# Reading an antibody interface on ThiS

A phenylalanine sits in a loop near the C-terminus of the thiamine biosynthesis protein ThiS from Eubacteriales, our target. The site around it combines hydrophobic strand residues with several charged side chains, and the binder is an antibody Fv.

Target sequence: MIKVNGEIINGYEGKTLNEFLCNEGYEITRIAVELNGAIARKKDYQSIILKENDTLEVVTFVGGG

Starting design: VH: EVQLVQSGAEVKKPGSSVKVSCKASGYSFLMAAIHWVRQAPGQGLEWIGEIIVVEDDTKYNQKFKDRATLTVDKSTSTAYMELSSLRSEDTAVYYCARFYDPGKKKAMDVWGQGTLVTVSS VL: DIQMTQSPSSVSASVGDRVTITCKASQSVGDDFAWYQQKPGKSPKLLIYKGGNLESGVPSRFSDSGSGTDFTLTISSLQPEDFATYFCQQVTELPFTFGGGTKVEIK

This is the structural model for those sequences.
Amino acid sequence: MIKVNGEIINGYEGKTLNEFLCNEGYEITRIAVELNGAIARKKDYQSIILKENDTLEVVTFVGGG
Amino acid sequence: EVQLVQSGAEVKKPGSSVKVSCKASGYSFLMAAIHWVRQAPGQGLEWIGEIIVVEDDTKYNQKFKDRATLTVDKSTSTAYMELSSLRSEDTAVYYCARFYDPGKKKAMDVWGQGTLVTVSS
Amino acid sequence: DIQMTQSPSSVSASVGDRVTITCKASQSVGDDFAWYQQKPGKSPKLLIYKGGNLESGVPSRFSDSGSGTDFTLTISSLQPEDFATYFCQQVTELPFTFGGGTKVEIK
Repeated sequence: MIKVNGEIINGYEGKTLNEFLCNEGYEITRIAVELNGAIARKKDYQSIILKENDTLEVVTFVGGG
Repeated sequence: EVQLVQSGAEVKKPGSSVKVSCKASGYSFLMAAIHWVRQAPGQGLEWIGEIIVVEDDTKYNQKFKDRATLTVDKSTSTAYMELSSLRSEDTAVYYCARFYDPGKKKAMDVWGQGTLVTVSS
Repeated sequence: DIQMTQSPSSVSASVGDRVTITCKASQSVGDDFAWYQQKPGKSPKLLIYKGGNLESGVPSRFSDSGSGTDFTLTISSLQPEDFATYFCQQVTELPFTFGGGTKVEIK
């Protein structure tokens, strides 16, 4: 399991960060992500593999259109 | 402690520009947006624009799009707002504010102390 | 742009009074609104976010109600430190827009 914004989420170990963000409905252009305390840049979302006990902080911004 | 500390008051002539700084501390600067809002004397609050710090992504109120420029210096955790072609009606207190929504908190939760910009003819 | 119409523009009240401030959006904003308090010479301070959520450190005498287009802020028993100007704000879309403010004055 991973922790996202303090909540436990199952089923994403071995998936990419991009798969997680898209499946959970995040608007990729309007977020910022920290993985285990380090900024994950948008260019790296597709290459980062989520692991057991990973901690994500995902913040969202209001869509500007 | 999360803080936004702004540069000091400015007196400007019409037609000039002003650049207000907003130094952030106490949080992950790249994980938030900085919004800019102004308040003319005795008036309400007017949104100028935002910058999403991690990607330098800006959005502007259409009223200010041709005159306002929002930037950040990530190495100093400082946001800047520049307003050009100043007029007397631009006299206001300019605020920066943090927008940080890690889970359903949509608000400007921390504000700078404000910077008075006076444009006198 | 979403217009936020706030009323009244001012209210005269005594300590202990119940004060109600209303805000109307020109289109639905769901629960995406916030309330701010501003004292003279100070920056705005967040009171309530995302409809009904008190910011940390805000007294429980502050509450809000409503969803969609019509919202109220209530101060159940006014205290001396509550004399200030209050603003609503919609945060559903850019540009963010604020109500015109309500000045709560001592009677």

All structures and outcomes here are computed predictions, and real binding may differ. H: and L: mark the binder's heavy and light chains, each numbered sequentially, and unprefixed residues belong to the target. Each design is built on and compared with the reference, the best design so far.

## The heavy-chain loops

Q: H:Glu55 forms a salt bridge with Arg41, and H:Tyr100 rests against Val59. What does H:Glu55Ser/H:Tyr100Gln do?

A: The pair scores below the reference. No reliable pose emerges, and although both a charge and an aromatic ring are removed, neither swap can be singled out.

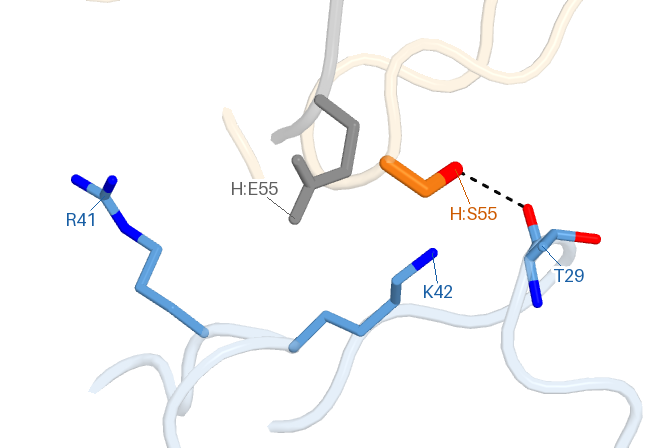
H:Glu55Ser, with the old side chain gray, the new one orange, and the target's Thr29, Arg41 and Lys42 blue. Each close-up shows one of several predicted models, with close polar atoms joined by dashes; a bond that most other predictions lack is treated as absent in the text.

Q: H:Ala32 only grazes Phe61. How does H:Ala32Arg fare?

A: It is a large predicted loss. The binder has no dependable placement, perhaps because a long, charged side chain cannot fit where a methyl group does.

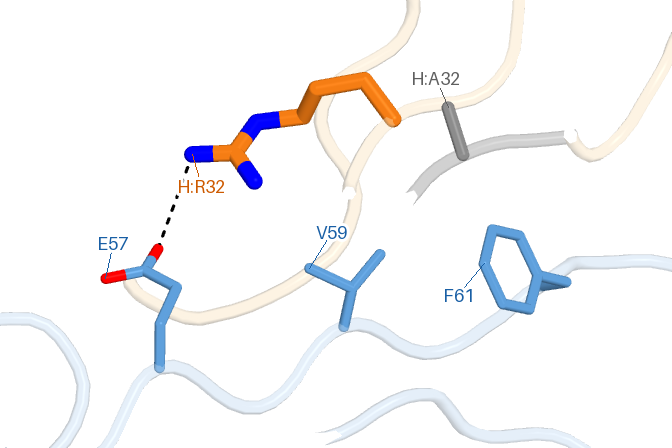
H:Ala32Arg with Glu57, Val59 and Phe61.

Q: H:Leu30 lies against Ile39, while H:Asp101 hydrogen-bonds to Thr60 both backbone to backbone and through a further link. What about H:Leu30Ile/H:Asp101Gly?

A: This design underperforms in silico. The Ile39 contact and backbone bond survive, but the other Thr60 bond goes, as do the H:Glu50 and H:Glu55 salt bridges and the contact of H:Ile52 with Arg30. Either swap might be shifting the loops.

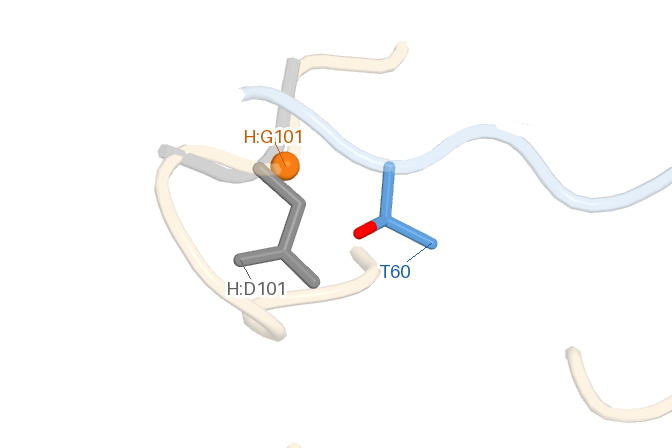
H:Asp101Gly beside Thr60.

Q: H:Phe99 nestles against Phe61 and Val62. What follows from H:Phe99Asp?

A: The swap is predicted to be severely damaging. Its pose is uncertain, but a carboxylate is probably a poor substitute for a ring beside two hydrophobic residues.

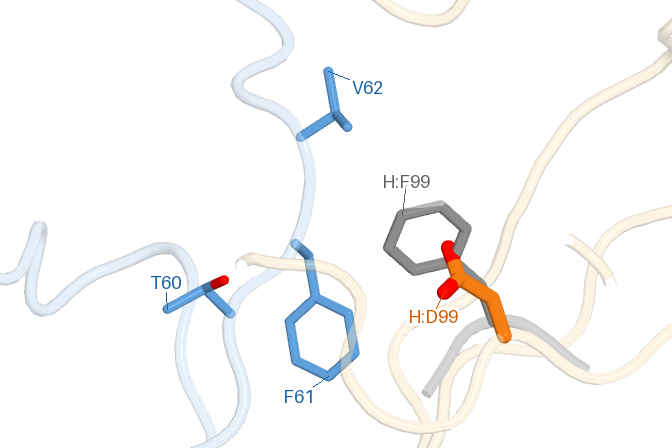
H:Phe99Asp laid onto the reference pose, with Thr60, Phe61 and Val62.

## CDR-H2 opposite Arg30

Q: H:Ile52 touches both Arg30 and Phe61. What happens with H:Ile52Trp?

A: It scores far below the reference. The model settles on no convincing pose, which suggests that the indole is too bulky for this space.

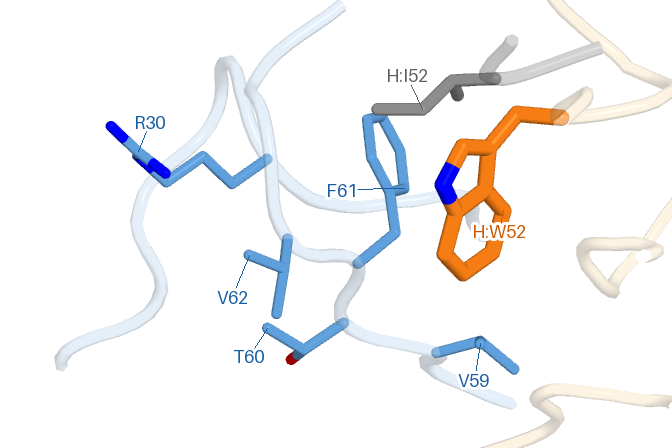
H:Ile52Trp with Arg30 and the stretch from Val59 to Val62.

Q: And H:Ile52Val, replacing that same contact with Arg30 and Phe61?

A: This is a predicted gain and becomes the reference. Valine keeps Phe61 but lets go of Arg30, which now has the like-charged H:Lys59 nearby. Those contacts do not explain the gain, though a smaller side chain may ease crowding.

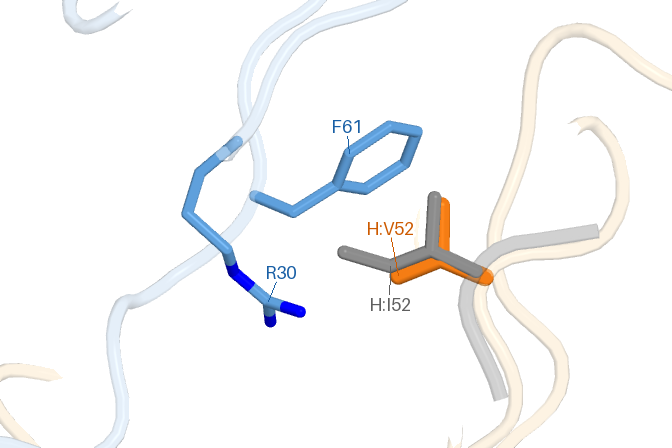
H:Ile52Val with Arg30 and Phe61.

Q: H:Glu50 makes a salt bridge with Arg30. What does shortening it through H:Glu50Asp do?

A: It is predicted to be advantageous and is carried forward. The bridge holds, H:Val54 meets the target's Ala32, H:Glu55 bonds to the Lys42 backbone, and H:Asp57 gains a backbone hydrogen bond to Arg30. H:Lys59 leaves Arg30 and Gly64, and H:Met31 leaves Val59. The shorter acid plausibly lets the loop sit closer.

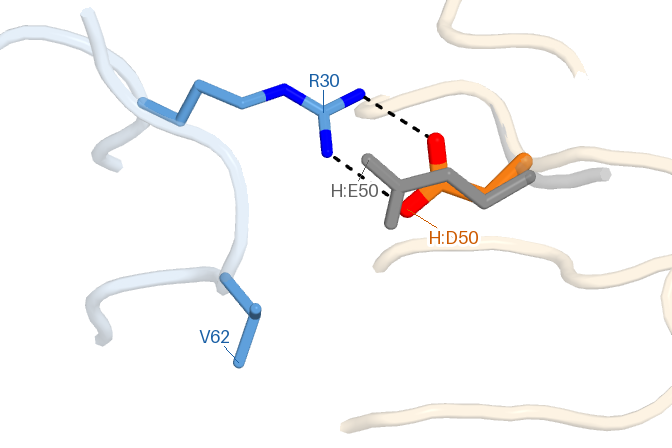
H:Glu50Asp with Arg30 and Val62.

## CDR-H3 and CDR-L3

Q: H:Pro102 now only brushes Asn5, Val58 and Val59. What comes of H:Pro102Asp?

A: On this reference, it is predicted to destabilize the complex strongly. The aspartate makes a backbone hydrogen bond to Asn5 but lies near Glu57. H:Asp50 loses its Arg30 bridge, and H:Glu55 trades Arg41 for Lys42. Repulsion and rearrangement in this pose may outweigh the new contacts.

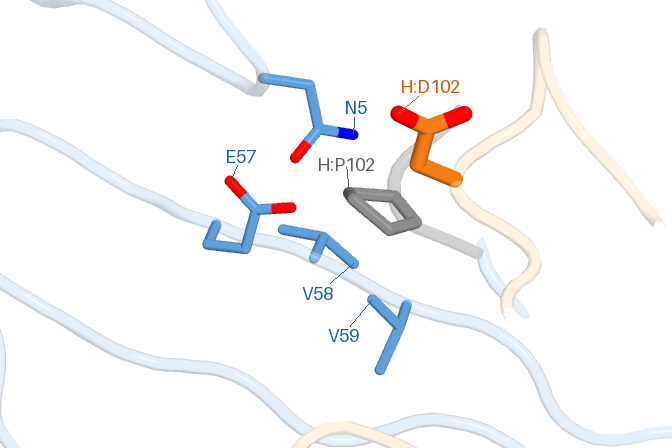
H:Pro102Asp with Asn5, Glu57, Val58 and Val59.

Q: H:Tyr100 has just a light contact with Val59 in the reference. How does H:Tyr100Ile compare?

A: It scores about level, so the reference stays. Isoleucine finds no lasting target contact, suggesting that the ring contributes little here.

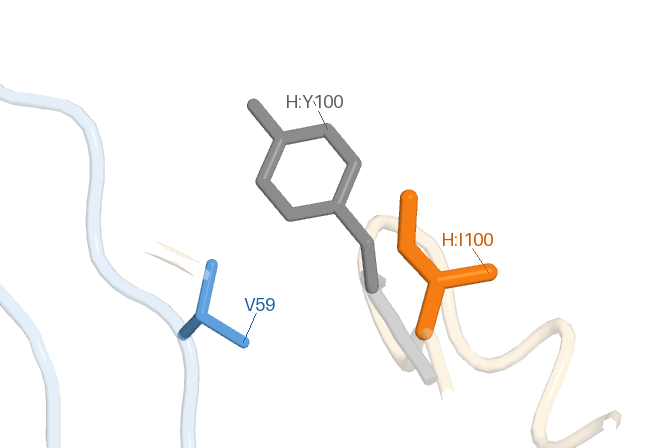
H:Tyr100Ile beside Val59.

Q: What if that light Val59 contact goes to a small polar residue, with H:Tyr100Thr?

A: The swap is predicted to be tolerated, but is not kept. Threonine has no steady partner, while H:Pro102 settles against Thr60. The position seems permissive.

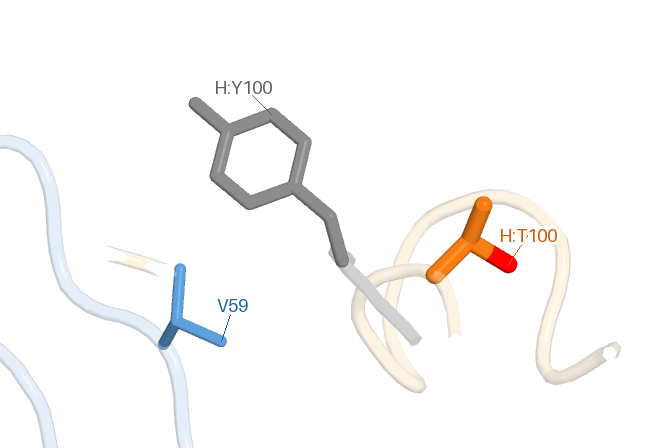
H:Tyr100Thr beside Val59.

Q: L:Val91 skims Val62. What does L:Val91Tyr bring?

A: There is no clear predicted change, and the reference stands. Tyrosine likewise only skims Val62, and a new backbone bond between H:Gly103 and Val58 brings no evident benefit.

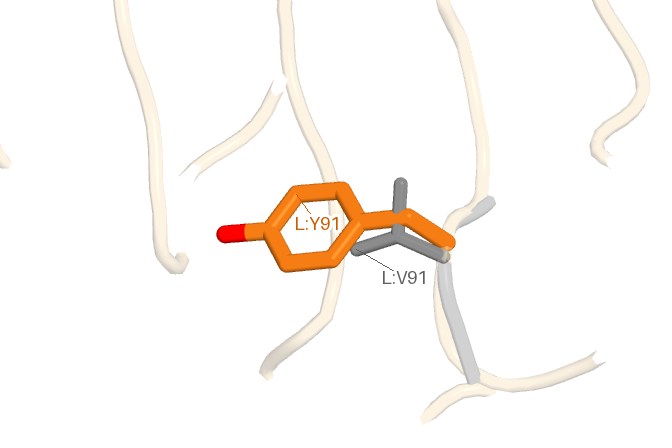
L:Val91Tyr, with no target residue near enough to draw.

Q: H:Gly103 has no consistent contact with the target. What about H:Gly103Tyr?

A: It is neutral in silico and is left behind. The ring finds no regular partner either, which probably explains the indifference.

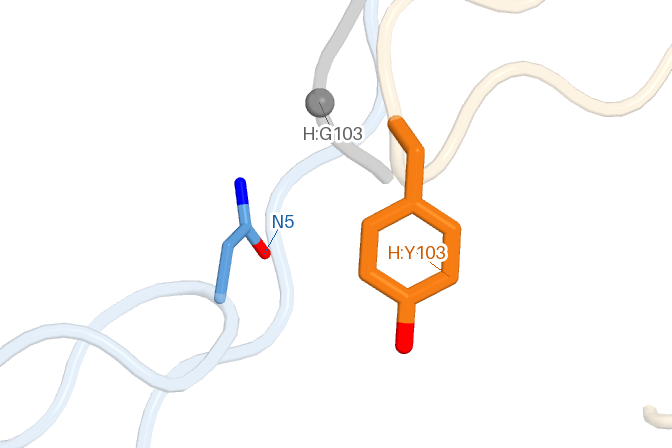
H:Gly103Tyr with Asn5.

## Around Phe61, Ile39 and Val62

Q: H:Ala33 sits against Phe61. How does H:Ala33Val do?

A: A large predicted loss results. Valine still meets Phe61, but H:Asp57 stops leaning on Arg30. The contacts explain little of the size of this loss; the extra methyl groups may crowd a tight spot.

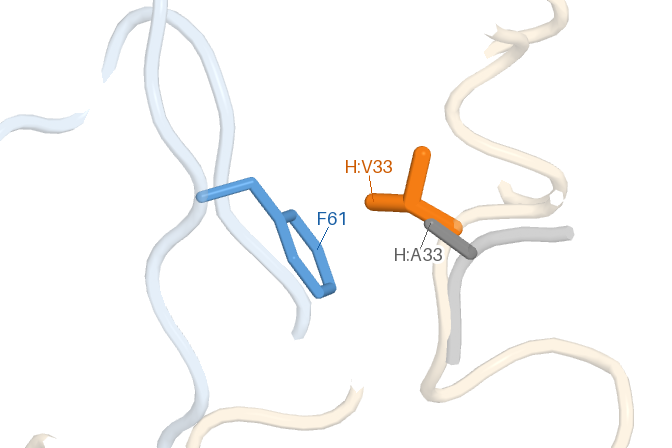
H:Ala33Val beside Phe61.

Q: H:Met31 spans the target's Ala32, Val33, Glu34, Ile39 and Glu57, while H:Pro102 grazes Asn5, Val58 and Val59. What does H:Met31Val/H:Pro102Ala do?

A: The pair underperforms badly in silico. Valine retains only Glu34, and the bridge from H:Glu55 to Arg41 disappears, although CDR-H3 gains hydrogen bonds to Asn5, Glu57 and Thr60. Losing methionine's reach is a plausible cause, but neither swap is tested alone.

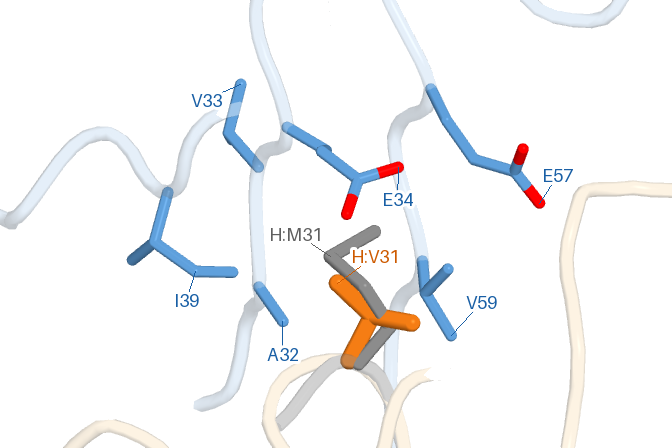
H:Met31Val with the target's Ala32, Val33, Glu34, Ile39, Glu57 and Val59.

Q: H:Val54 rests on the target's Ala32. What is the effect of H:Val54Trp?

A: It is predicted to be damaging. Tryptophan contacts Ile39 instead, H:Glu55 loses its links to Arg41 and Lys42, and H:Asp57 no longer presses against Arg30. The large ring seems to displace the loop.

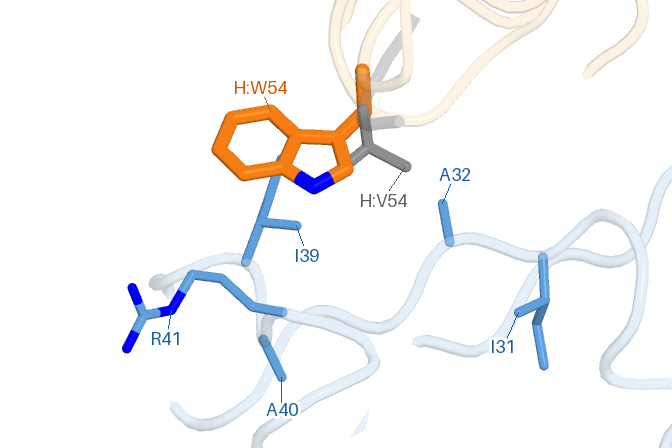
H:Val54Trp with the target's Ile31, Ala32, Ile39, Ala40 and Arg41.

Q: L:Glu93 makes only glancing contact with Val62. How does L:Glu93Met fare?

A: It roughly matches the reference in silico and is not adopted. Methionine's contact is just as faint, so side-chain chemistry appears to matter little here.

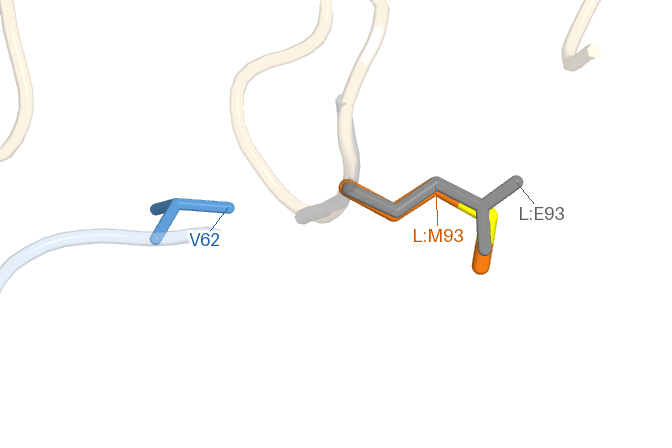
L:Glu93Met beside Val62.

## CDR-H2 acids and the CDR-H3 tip

Q: H:Asp50 bridges to Arg30, and H:Pro102 lightly touches Asn5, Val58 and Val59. What happens with H:Asp50Glu/H:Pro102Asn?

A: The design scores below the reference. Asparagine engages Asn5 and hydrogen-bonds to Glu57, but the glutamate loses Arg30 and merely brushes Val62. H:Ala33 also leaves Phe61. This fits the earlier preference for H:Asp50, though the two swaps are not separated here.

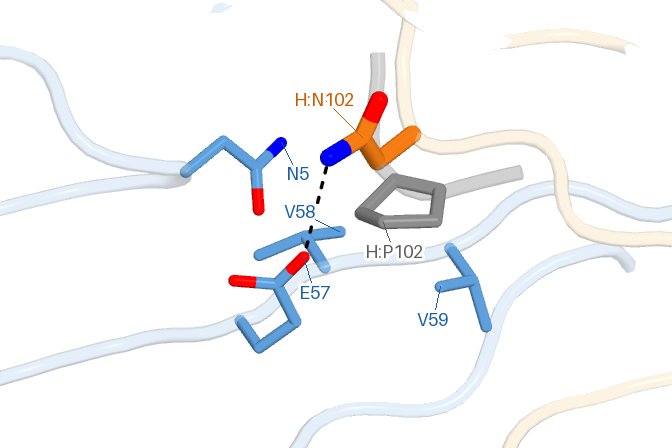
H:Pro102Asn with Asn5, Glu57, Val58 and Val59.

Q: H:Glu55 pairs with Arg41 and bonds to the Lys42 backbone, while H:Pro102 skims Asn5, Val58 and Val59. What happens with H:Glu55Asp/H:Pro102Asp?

A: The pair outperforms the reference in silico and replaces it. H:Asp55 forms a salt bridge with Lys42, and H:Asp102 makes its backbone bond to Asn5, this time without a close approach to Glu57. H:Phe99 regains Val62 and H:Asp101 its backbone bond to Thr60, though H:Asp57 loses some packing with Arg30. Since H:Pro102Asp alone is a large predicted loss, the shorter acid at H:55 apparently changes how it is accommodated. H:Glu55Asp alone remains untested.

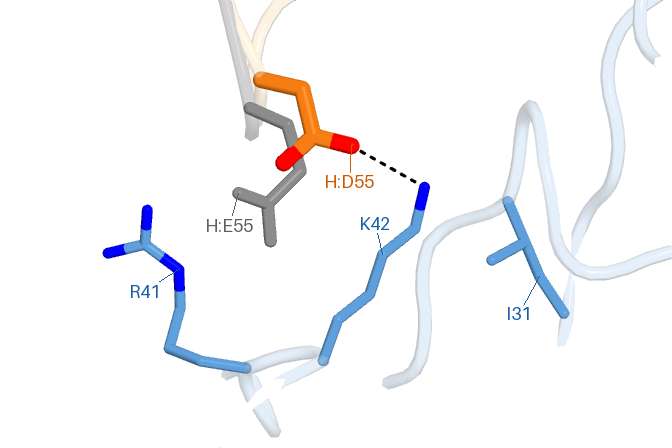
H:Glu55Asp with Ile31, Arg41 and Lys42.

## The whole interface

The best design carries H:Glu50Asp/H:Ile52Val/H:Glu55Asp/H:Pro102Asp. It scores far above the start, and its interface is confidently predicted.

Final design: VH: EVQLVQSGAEVKKPGSSVKVSCKASGYSFLMAAIHWVRQAPGQGLEWIGDIVVVDDDTKYNQKFKDRATLTVDKSTSTAYMELSSLRSEDTAVYYCARFYDDGKKKAMDVWGQGTLVTVSS VL: DIQMTQSPSSVSASVGDRVTITCKASQSVGDDFAWYQQKPGKSPKLLIYKGGNLESGVPSRFSDSGSGTDFTLTISSLQPEDFATYFCQQVTELPFTFGGGTKVEIK

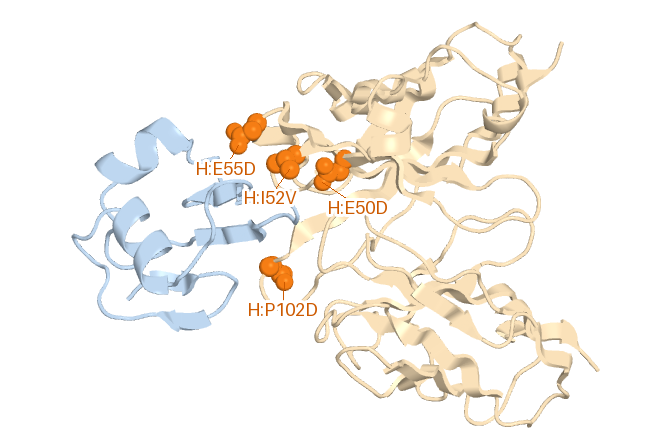
The final complex, with the target pale blue, the binder pale orange, and side chains that differ from the start as orange spheres.

The predictions favor a close-fitting hydrophobic center. Phe61 is met by a tiny H:Ala33, a compact H:Val52 and an aromatic H:Phe99, which also covers Val62 along with L:Leu94 and L:Phe96. Nearby, the long, flexible H:Met31 lies across the target's strands, with H:Leu30 on Ile39.

Around this center they favor short acids: H:Asp50 and H:Asp57 facing Arg30, and H:Asp55 facing Lys42. CDR-H3 adds backbone hydrogen bonds to Thr60 and Asn5, with H:Asp102 favored only in the company of H:Asp55. The single swaps tried at H:100, H:103, L:91 and L:93 make little predicted difference.

The predictions argue against extra bulk at H:32, H:33, H:52 and H:54, against an acid in place of H:Phe99, and, more tentatively, against shortening H:Met31 or leaving an acid close to Glu57.